Shaping a helical minibinder against a phage HNS binding protein

The starting design is a minibinder of 93 residues that lays its first two helices against a helical face of its target, the HNS binding protein from Caudoviricetes.

Target sequence: MAITKRIRVSFDLKMVVSSKEEETMCRQLAEMTKAYAEGEKLDGLQLALVKTAIESGPESALEIAVKKTIKEELVDAFGDDQFGVSNLRFEVKQ

Starting design: MEKLLKQVDKLEEIIKKLIEKGLSKKNAKWIIMLYLAYIEANFELIKISEDKEAYKKRYEKALEELKEFLKEFKEEFKDFIDEILEKYGIDLN

In silico complex, binder last:
């Protein structure tokens, strides 16, 4: 019989985006927006980023991309035979 | 040609919507990059159009609008805007 424990971990993460990174993100977002305007098919993430940027601004779109990246890193770091990651919650603090 | 025209017009609508909403200052950098894409698209239309003067006027109007937008944020994003001015040969005078 296997033993299973559920552990909850909470921590604050500070992210700093350099001016160069910000410019790159804006350029990439502009290219996705151009593709959207041209009627090209966008994948689910790209479409969410473009629609959010148009409706709420590029900062909100970048938050979506950052949350997805952090989720992937956490699943990769902890996802093995002994550990699973579930119920990830993000709260953006200002 | 007609397809490219419709897509360029959609990009213009997106730019105007973002400006109208008055979103965060980070929006300004994104709007600058969209203006550059729009200007490039109109320049391509000049190359392939039979009515080159019409698209030249659109290109010139878009460039003047970008210059006014750059002036508005020049002090806020000085390094970024100075790079844009140099890279694209834009004179704000």

On the binder's first helix, Gln7 and Lys10 rest against target Ala37, while Ile14, Lys17 and Leu18 gather around target Ile54. On the second, Trp30 lies across target Leu29, Ala30, Thr33, Ala53 and Ile54, with binder Met33 and Leu34 beside it. Binder Lys29 forms a salt bridge with target Glu22.

Nothing here is measured: all structures and the effects of all sequence changes are inferred by computation. Each trial makes substitutions in the binder and is compared with the reference, the best design so far.

Consider Q7M with L34E. Predicted affinity falls far below that of the reference, and the complex has no reliable model. Binder Gln7 ordinarily touches target Ala37 and Glu38, and binder Leu34 covers target Ala30 and Thr33. A carboxylate there would probably lose water without finding a countercharge, although Q7M may share the blame.

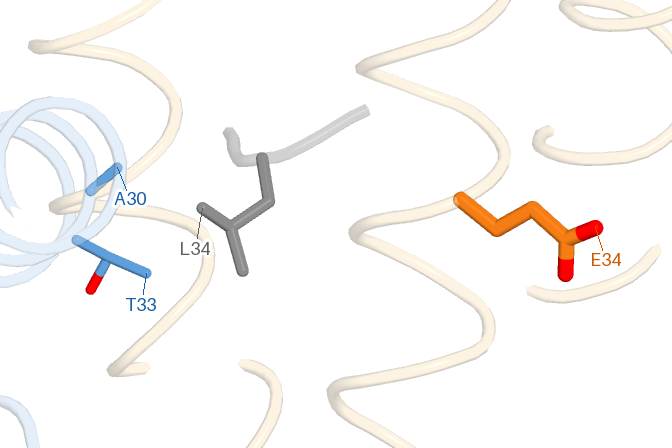
L34E beside target Ala30 and Thr33, with the variant overlaid on the earlier pose, the old side chain gray, the new one orange and target residues blue. Here and below, any dashes link polar atoms that lie close in one sampled model; a bond that most other predictions lack is treated as absent in the text.

Here S24V and E75D are examined. Modelled binding is diminished. Neither position holds a steady contact with the target before or after, yet binder Ile14 and Trp30 both lose touch with target Thr33. The effect may be indirect, perhaps a shift in how the binder's helices sit.

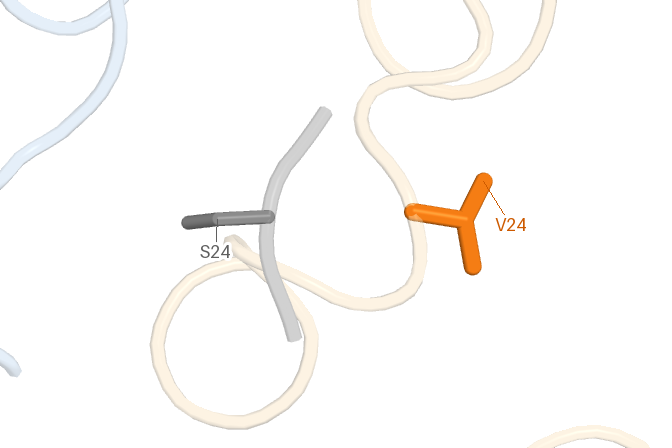
S24V, with the old binder overlaid on the new pose and no target residue near enough to draw.

The takeaway for L11I with M33Q is that predicted binding deteriorates sharply. Binder Leu11 only grazes target Thr33 and Ala37, whereas binder Met33 lies against target Arg27 and Ala30. The variant has no dependable pose, but a polar amide may be a poor replacement for methionine's nonpolar surface.

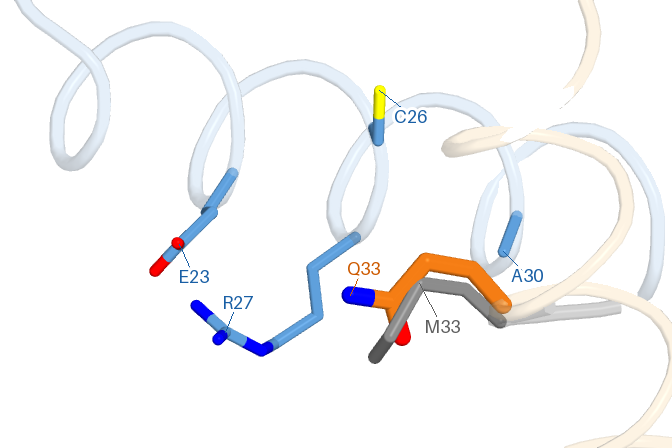
M33Q with target Glu23, Cys26, Arg27 and Ala30.

Consider I14N with K26Y. Expected affinity is greatly lowered, and the binder's placement becomes uncertain. Binder Ile14 spans target Thr33 and Ile54, while binder Lys26 just brushes target Pro58 and Glu59. Putting asparagine into a hydrophobic contact is the likelier cause, though the two changes are not separated.

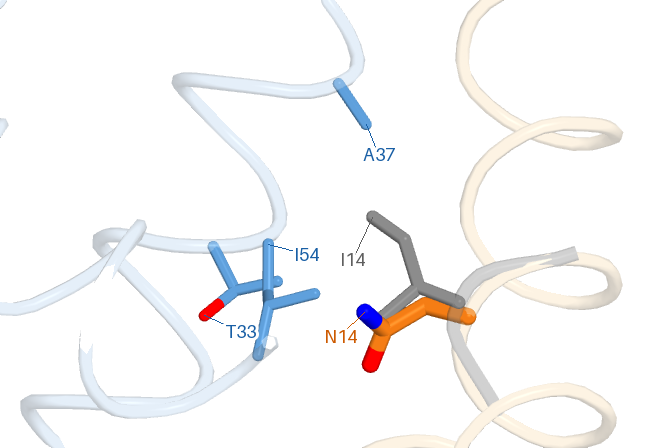
I14N near target Thr33, Ala37 and Ile54, with the variant overlaid on the earlier pose.

Next, L11E and E83I are examined. Computed binding is much diminished, with no trustworthy pose. E83I removes a negative charge close to target Glu23, which might ordinarily help. L11E, however, introduces one by target Thr33 and Ala37, where it may be poorly solvated or unsettle the binder's own packing.

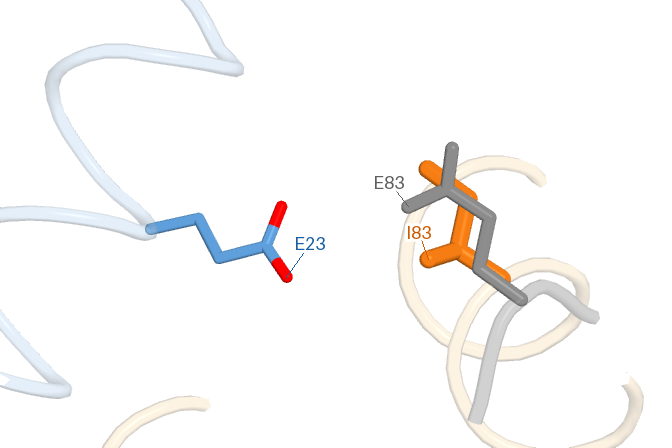
E83I near target Glu23, with the variant overlaid on the earlier pose.

For Q7D with K26F, predicted binding deteriorates severely. No convincing complex emerges, so new contacts cannot be read. Aspartate at binder position 7 could repel target Glu38, and phenylalanine at 26 removes a positive charge from the vicinity of target Glu59. Either might contribute.

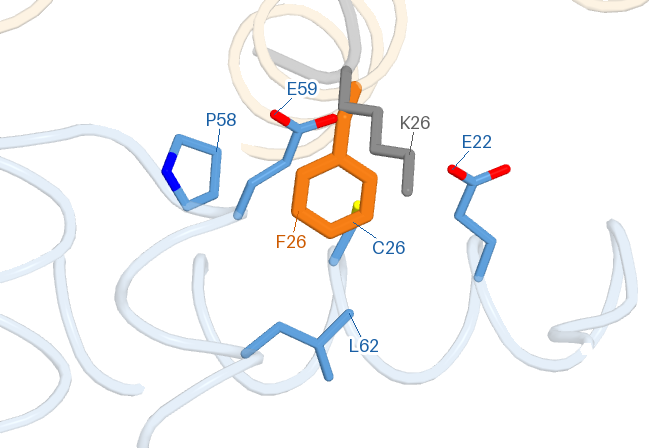
K26F with target Glu22, Cys26, Pro58, Glu59 and Leu62.

Consider K10I with M33E. Modelled affinity drops far below the reference, and the pose is again unresolved. Binder Lys10 normally leans on target Ala37, and binder Met33 on target Arg27 and Ala30. Glutamate might pair with the arginine, but it is less suited to covering the alanine.

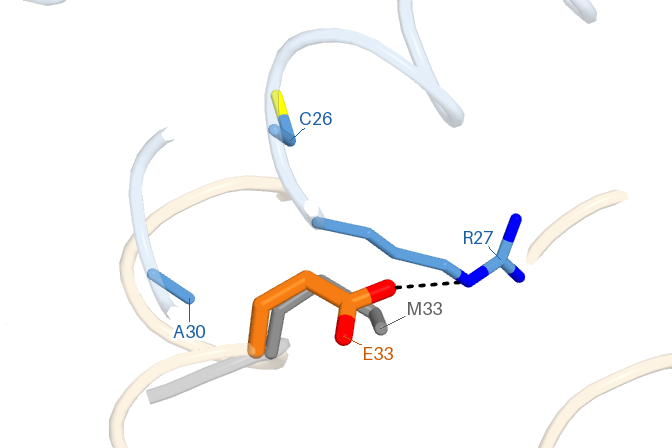
M33E with target Cys26, Arg27 and Ala30.

Here M33E is examined with L11A. Predicted binding is greatly diminished, and the binder finds no settled position. Alanine strips most of the side chain from binder position 11, at the edge of the contact. The recurrence of M33E casts suspicion on it, without clearing either of its partners.

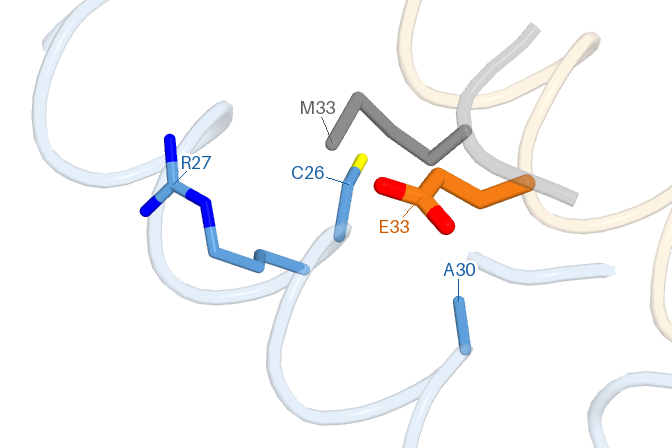
M33E, in the variant carrying L11A, with target Cys26, Arg27 and Ala30.

The takeaway for L18I with W30F is that predicted binding improves greatly. Binder Ile18 keeps the contact that leucine makes with target Ile54. Binder Phe30 retains target Leu29, Ala30 and Ala53, but exchanges Thr33 and Ile54 for Cys26 and Pro58, and binder Lys29 gains a hydrogen bond to target Ser19. The smaller ring may seat more comfortably between the target's helices, although the gain belongs to the pair. Both substitutions are carried into the new reference.

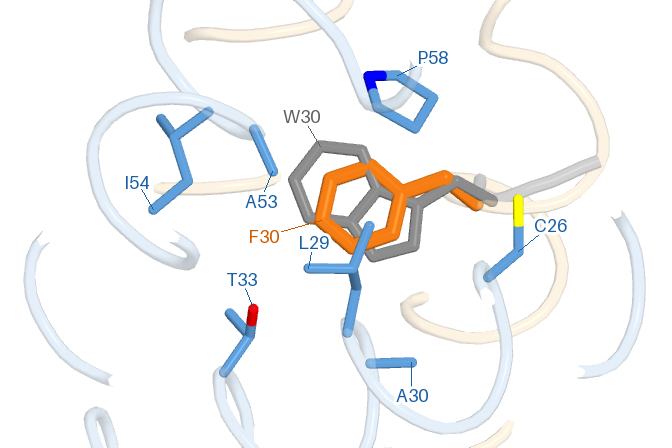
W30F among target Cys26, Leu29, Ala30, Thr33, Ala53, Ile54 and Pro58.

Consider I18L with M33E. Relative to the new reference, expected affinity is lowered. Binder Leu18 still meets target Ile54. Binder Met33, touching target Arg27, gives way to a glutamate that forms a salt bridge with it and reaches target Cys26. Binder Lys29 and Glu40 also gain salt bridges, to target Glu23 and Lys34 respectively. Added ion pairs need not make a better design, perhaps because their charges must shed water.

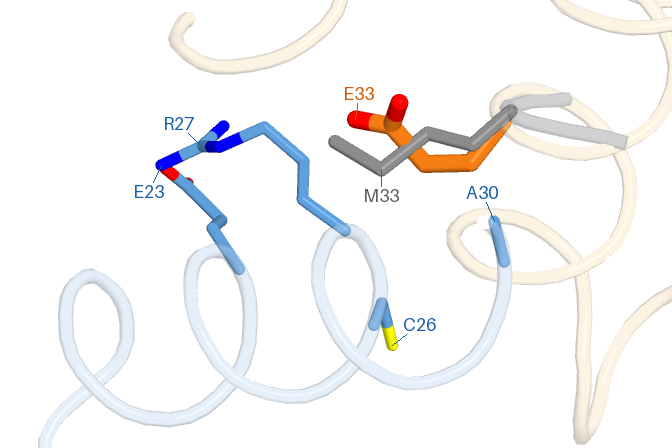
M33E with target Glu23, Cys26, Arg27 and Ala30.

Here K10E and I18M are examined. Modelled binding is diminished. Binder Met18 remains on target Ile54, but Glu10 keeps only target Ala37, where lysine also reaches Tyr36. Binder Ile14 loses target Thr33 and Tyr36, and binder Lys17 loses its salt bridge to target Glu55. Despite a new contact between binder Lys6 and target Glu38, the first helix appears to have loosened.

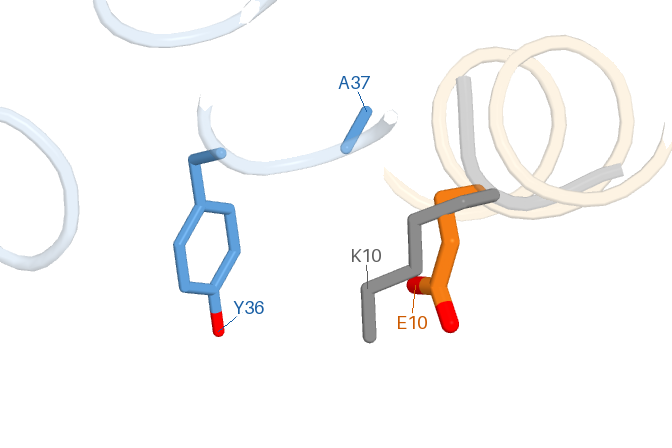
K10E with target Tyr36 and Ala37.

With K17P and M33V, predicted binding deteriorates. Binder Val33 adds target Cys26 to the Arg27 contact, but Pro17 makes no lasting contact, and binder Lys21 also comes away from target Glu55. Both salt bridges to that glutamate are gone, as is the hydrogen bond to target Ser19. Proline cannot donate a backbone hydrogen bond, so it may distort the first helix.

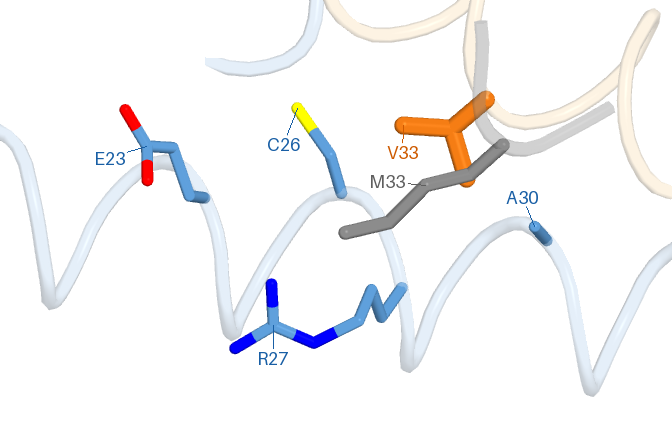
M33V with target Glu23, Cys26, Arg27 and Ala30.

Consider I14V with F30M. Computed affinity is steeply lowered, leaving no reliable pose. Binder Ile14 ordinarily contacts target Thr33, Tyr36 and Ile54, and binder Phe30 occupies the patch between target Cys26 and Pro58. Both replacements are hydrophobic, but valine is shorter and methionine is flexible rather than flat, which suggests that shape matters too.

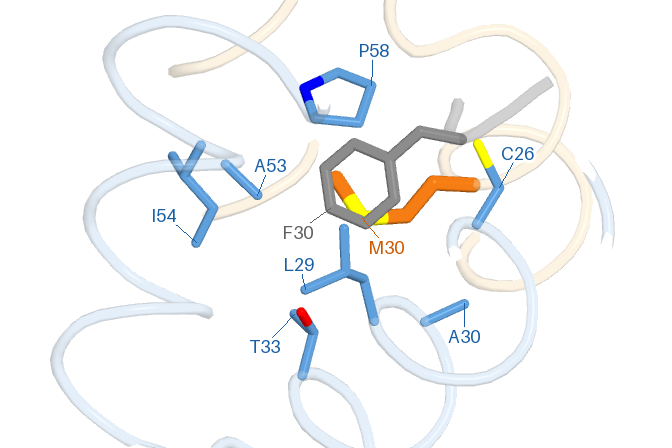
F30M among target Cys26, Leu29, Ala30, Thr33, Ala53, Ile54 and Pro58.

Here L23V and M33F are examined. Predicted binding is enhanced. Binder position 23 has no steady target contact either way, while Phe33 covers target Cys26 as well as Arg27. Glutamate and valine also reach both, so any advantage may lie in the broad ring, which suits sulfur and arginine as neighbours. L23V could still act through the loop. Although binder Gln7 gives up a hydrogen bond to target Glu38 and binder Lys10 leaves target Tyr36, both substitutions join the reference.

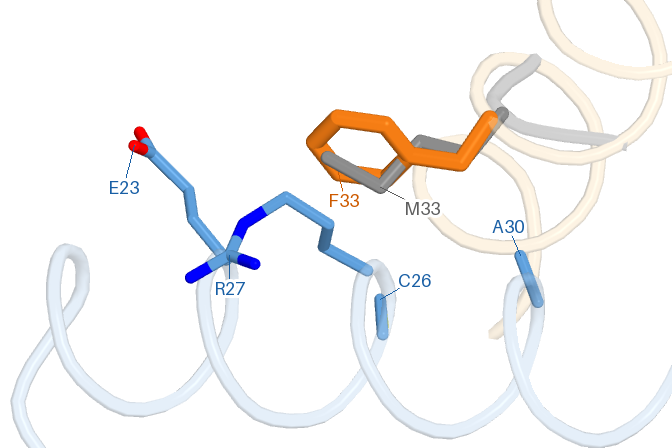
M33F with target Glu23, Cys26, Arg27 and Ala30.

The takeaway for Q7R with K17L is that predicted binding holds about steady. Binder Gln7 touches target Ala37 and Glu38 and hydrogen bonds to the latter's backbone. Arginine instead forms a salt bridge with Glu38, but approaches the like charge of target Lys34. Binder Leu17 gives up lysine's contacts with target Ile54 and Glu55. The effects may be small or may cancel, and the reference is unchanged.

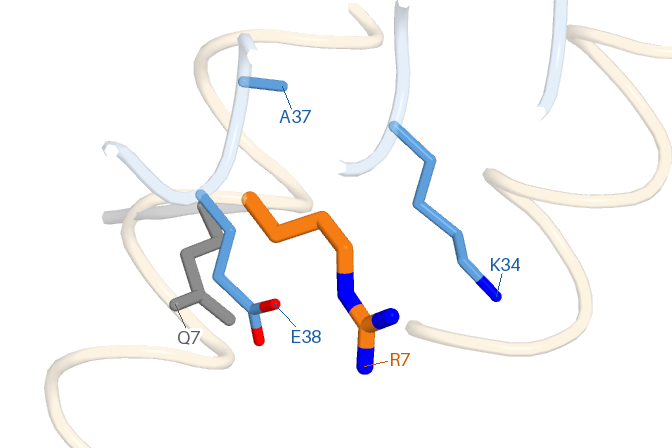
Q7R with target Lys34, Ala37 and Glu38.

Consider Q7R with I81V. Modelled affinity is neither appreciably raised nor lowered. Binder Arg7 again sits between attraction to target Glu38 and repulsion from target Lys34. Binder position 81 stays clear of the target, and binder Phe33 picks up target Glu23. Since Lys17 is intact here, the previous trial probably hides no large benefit from arginine. Neither substitution is kept.

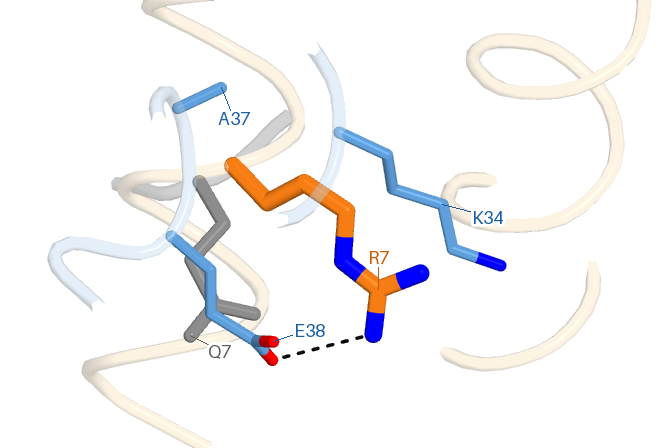
Q7R, in the variant carrying I81V, with target Lys34, Ala37 and Glu38.

Here Q7S and E83Y are examined. Expected binding is essentially unaffected. Binder Ser7 still touches target Glu38 but loses the backbone hydrogen bond and target Ala37. Binder Tyr83 removes the like charge near target Glu23, which now pairs with binder Lys29, and binder Leu11 reaches target Lys34. These rearrangements bring no evident net gain, so the reference stands.

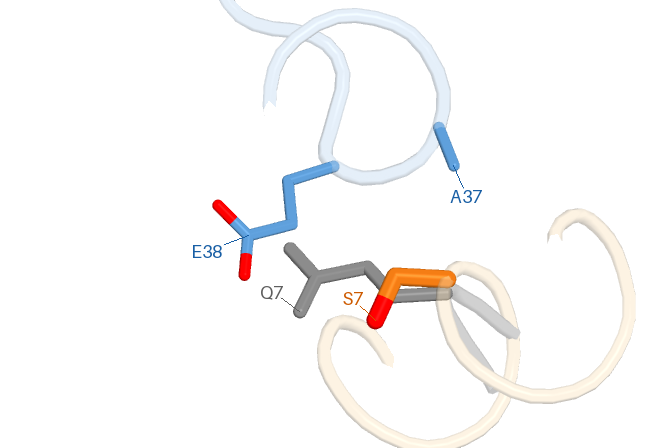
Q7S with target Ala37 and Glu38.

For Q7N with I18L, predicted binding deteriorates sharply, and no dependable pose remains. The contacts at stake are binder Gln7 with target Ala37 and Glu38, and binder Ile18 with target Ile54. They do not explain so large a loss, since serine is tolerated at 7 and leucine reaches Ile54 in other variants. Still, both trials that restore Leu18 fare worse, hinting at a preference for isoleucine.

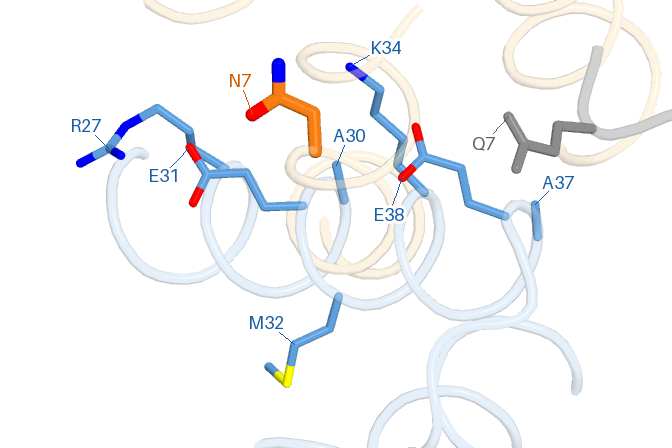
Q7N near target Lys34, Ala37 and Glu38, with the variant overlaid on the earlier pose.

Consider L11V with K17Y. Computed affinity stays near that of the reference. Binder Val11 draws back from target Ala37. Binder Tyr17 keeps target Ile54 and replaces lysine's salt bridge to target Glu55 with packing and a hydrogen bond, plausibly an even exchange. Contacts with target Pro58 and Ser19, from binder Asn27 and Lys29 respectively, lapse. Neither substitution is carried forward.

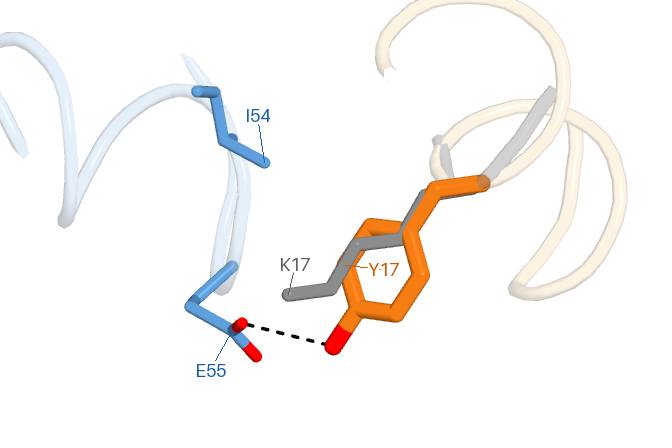
K17Y with target Ile54 and Glu55.

The best design overall therefore carries L18I, L23V, W30F and M33F. It has a confidently modelled interface and is predicted to bind far better than the start.

Final design: MEKLLKQVDKLEEIIKKIIEKGVSKKNAKFIIFLYLAYIEANFELIKISEDKEAYKKRYEKALEELKEFLKEFKEEFKDFIDEILEKYGIDLN

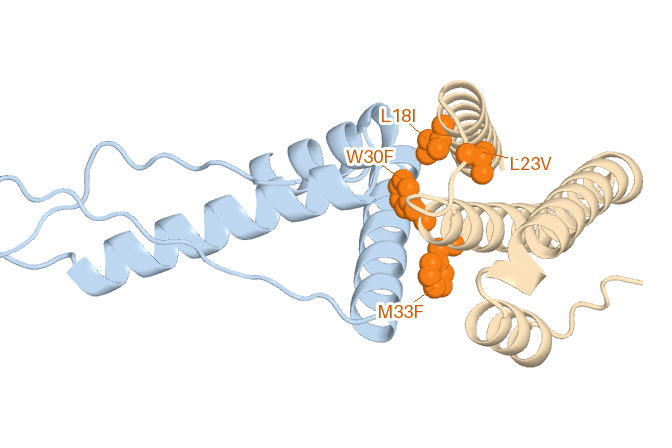
The final complex, with the target pale blue, the binder pale orange and the side chains that differ from the start as orange spheres.

For this target, the predictions favor a well-fitted hydrophobic centre, with the caution that every substitution is tested in a pair. They favor phenylalanine at binder position 30, against target Cys26, Leu29, Ala30, Ala53 and Pro58, and again at 33, against target Cys26 and Arg27. Isoleucines at binder positions 14 and 18 cover target Ile54, and leucine at 34 covers target Ala30 and Thr33. Around this centre, binder Lys17 and Lys21 pair with target Glu55, and binder Lys29 with target Glu22.

The rim appears more forgiving, accepting arginine or serine at binder position 7 and leucine or tyrosine at 17, though variants with methionine, aspartate or asparagine at 7 fare badly. The predictions argue against polar or charged side chains at binder positions 14, 33 and 34, against reducing the bulk of Ile14 and Phe30 together, against proline within the first helix, and against trading nonpolar packing for an extra salt bridge.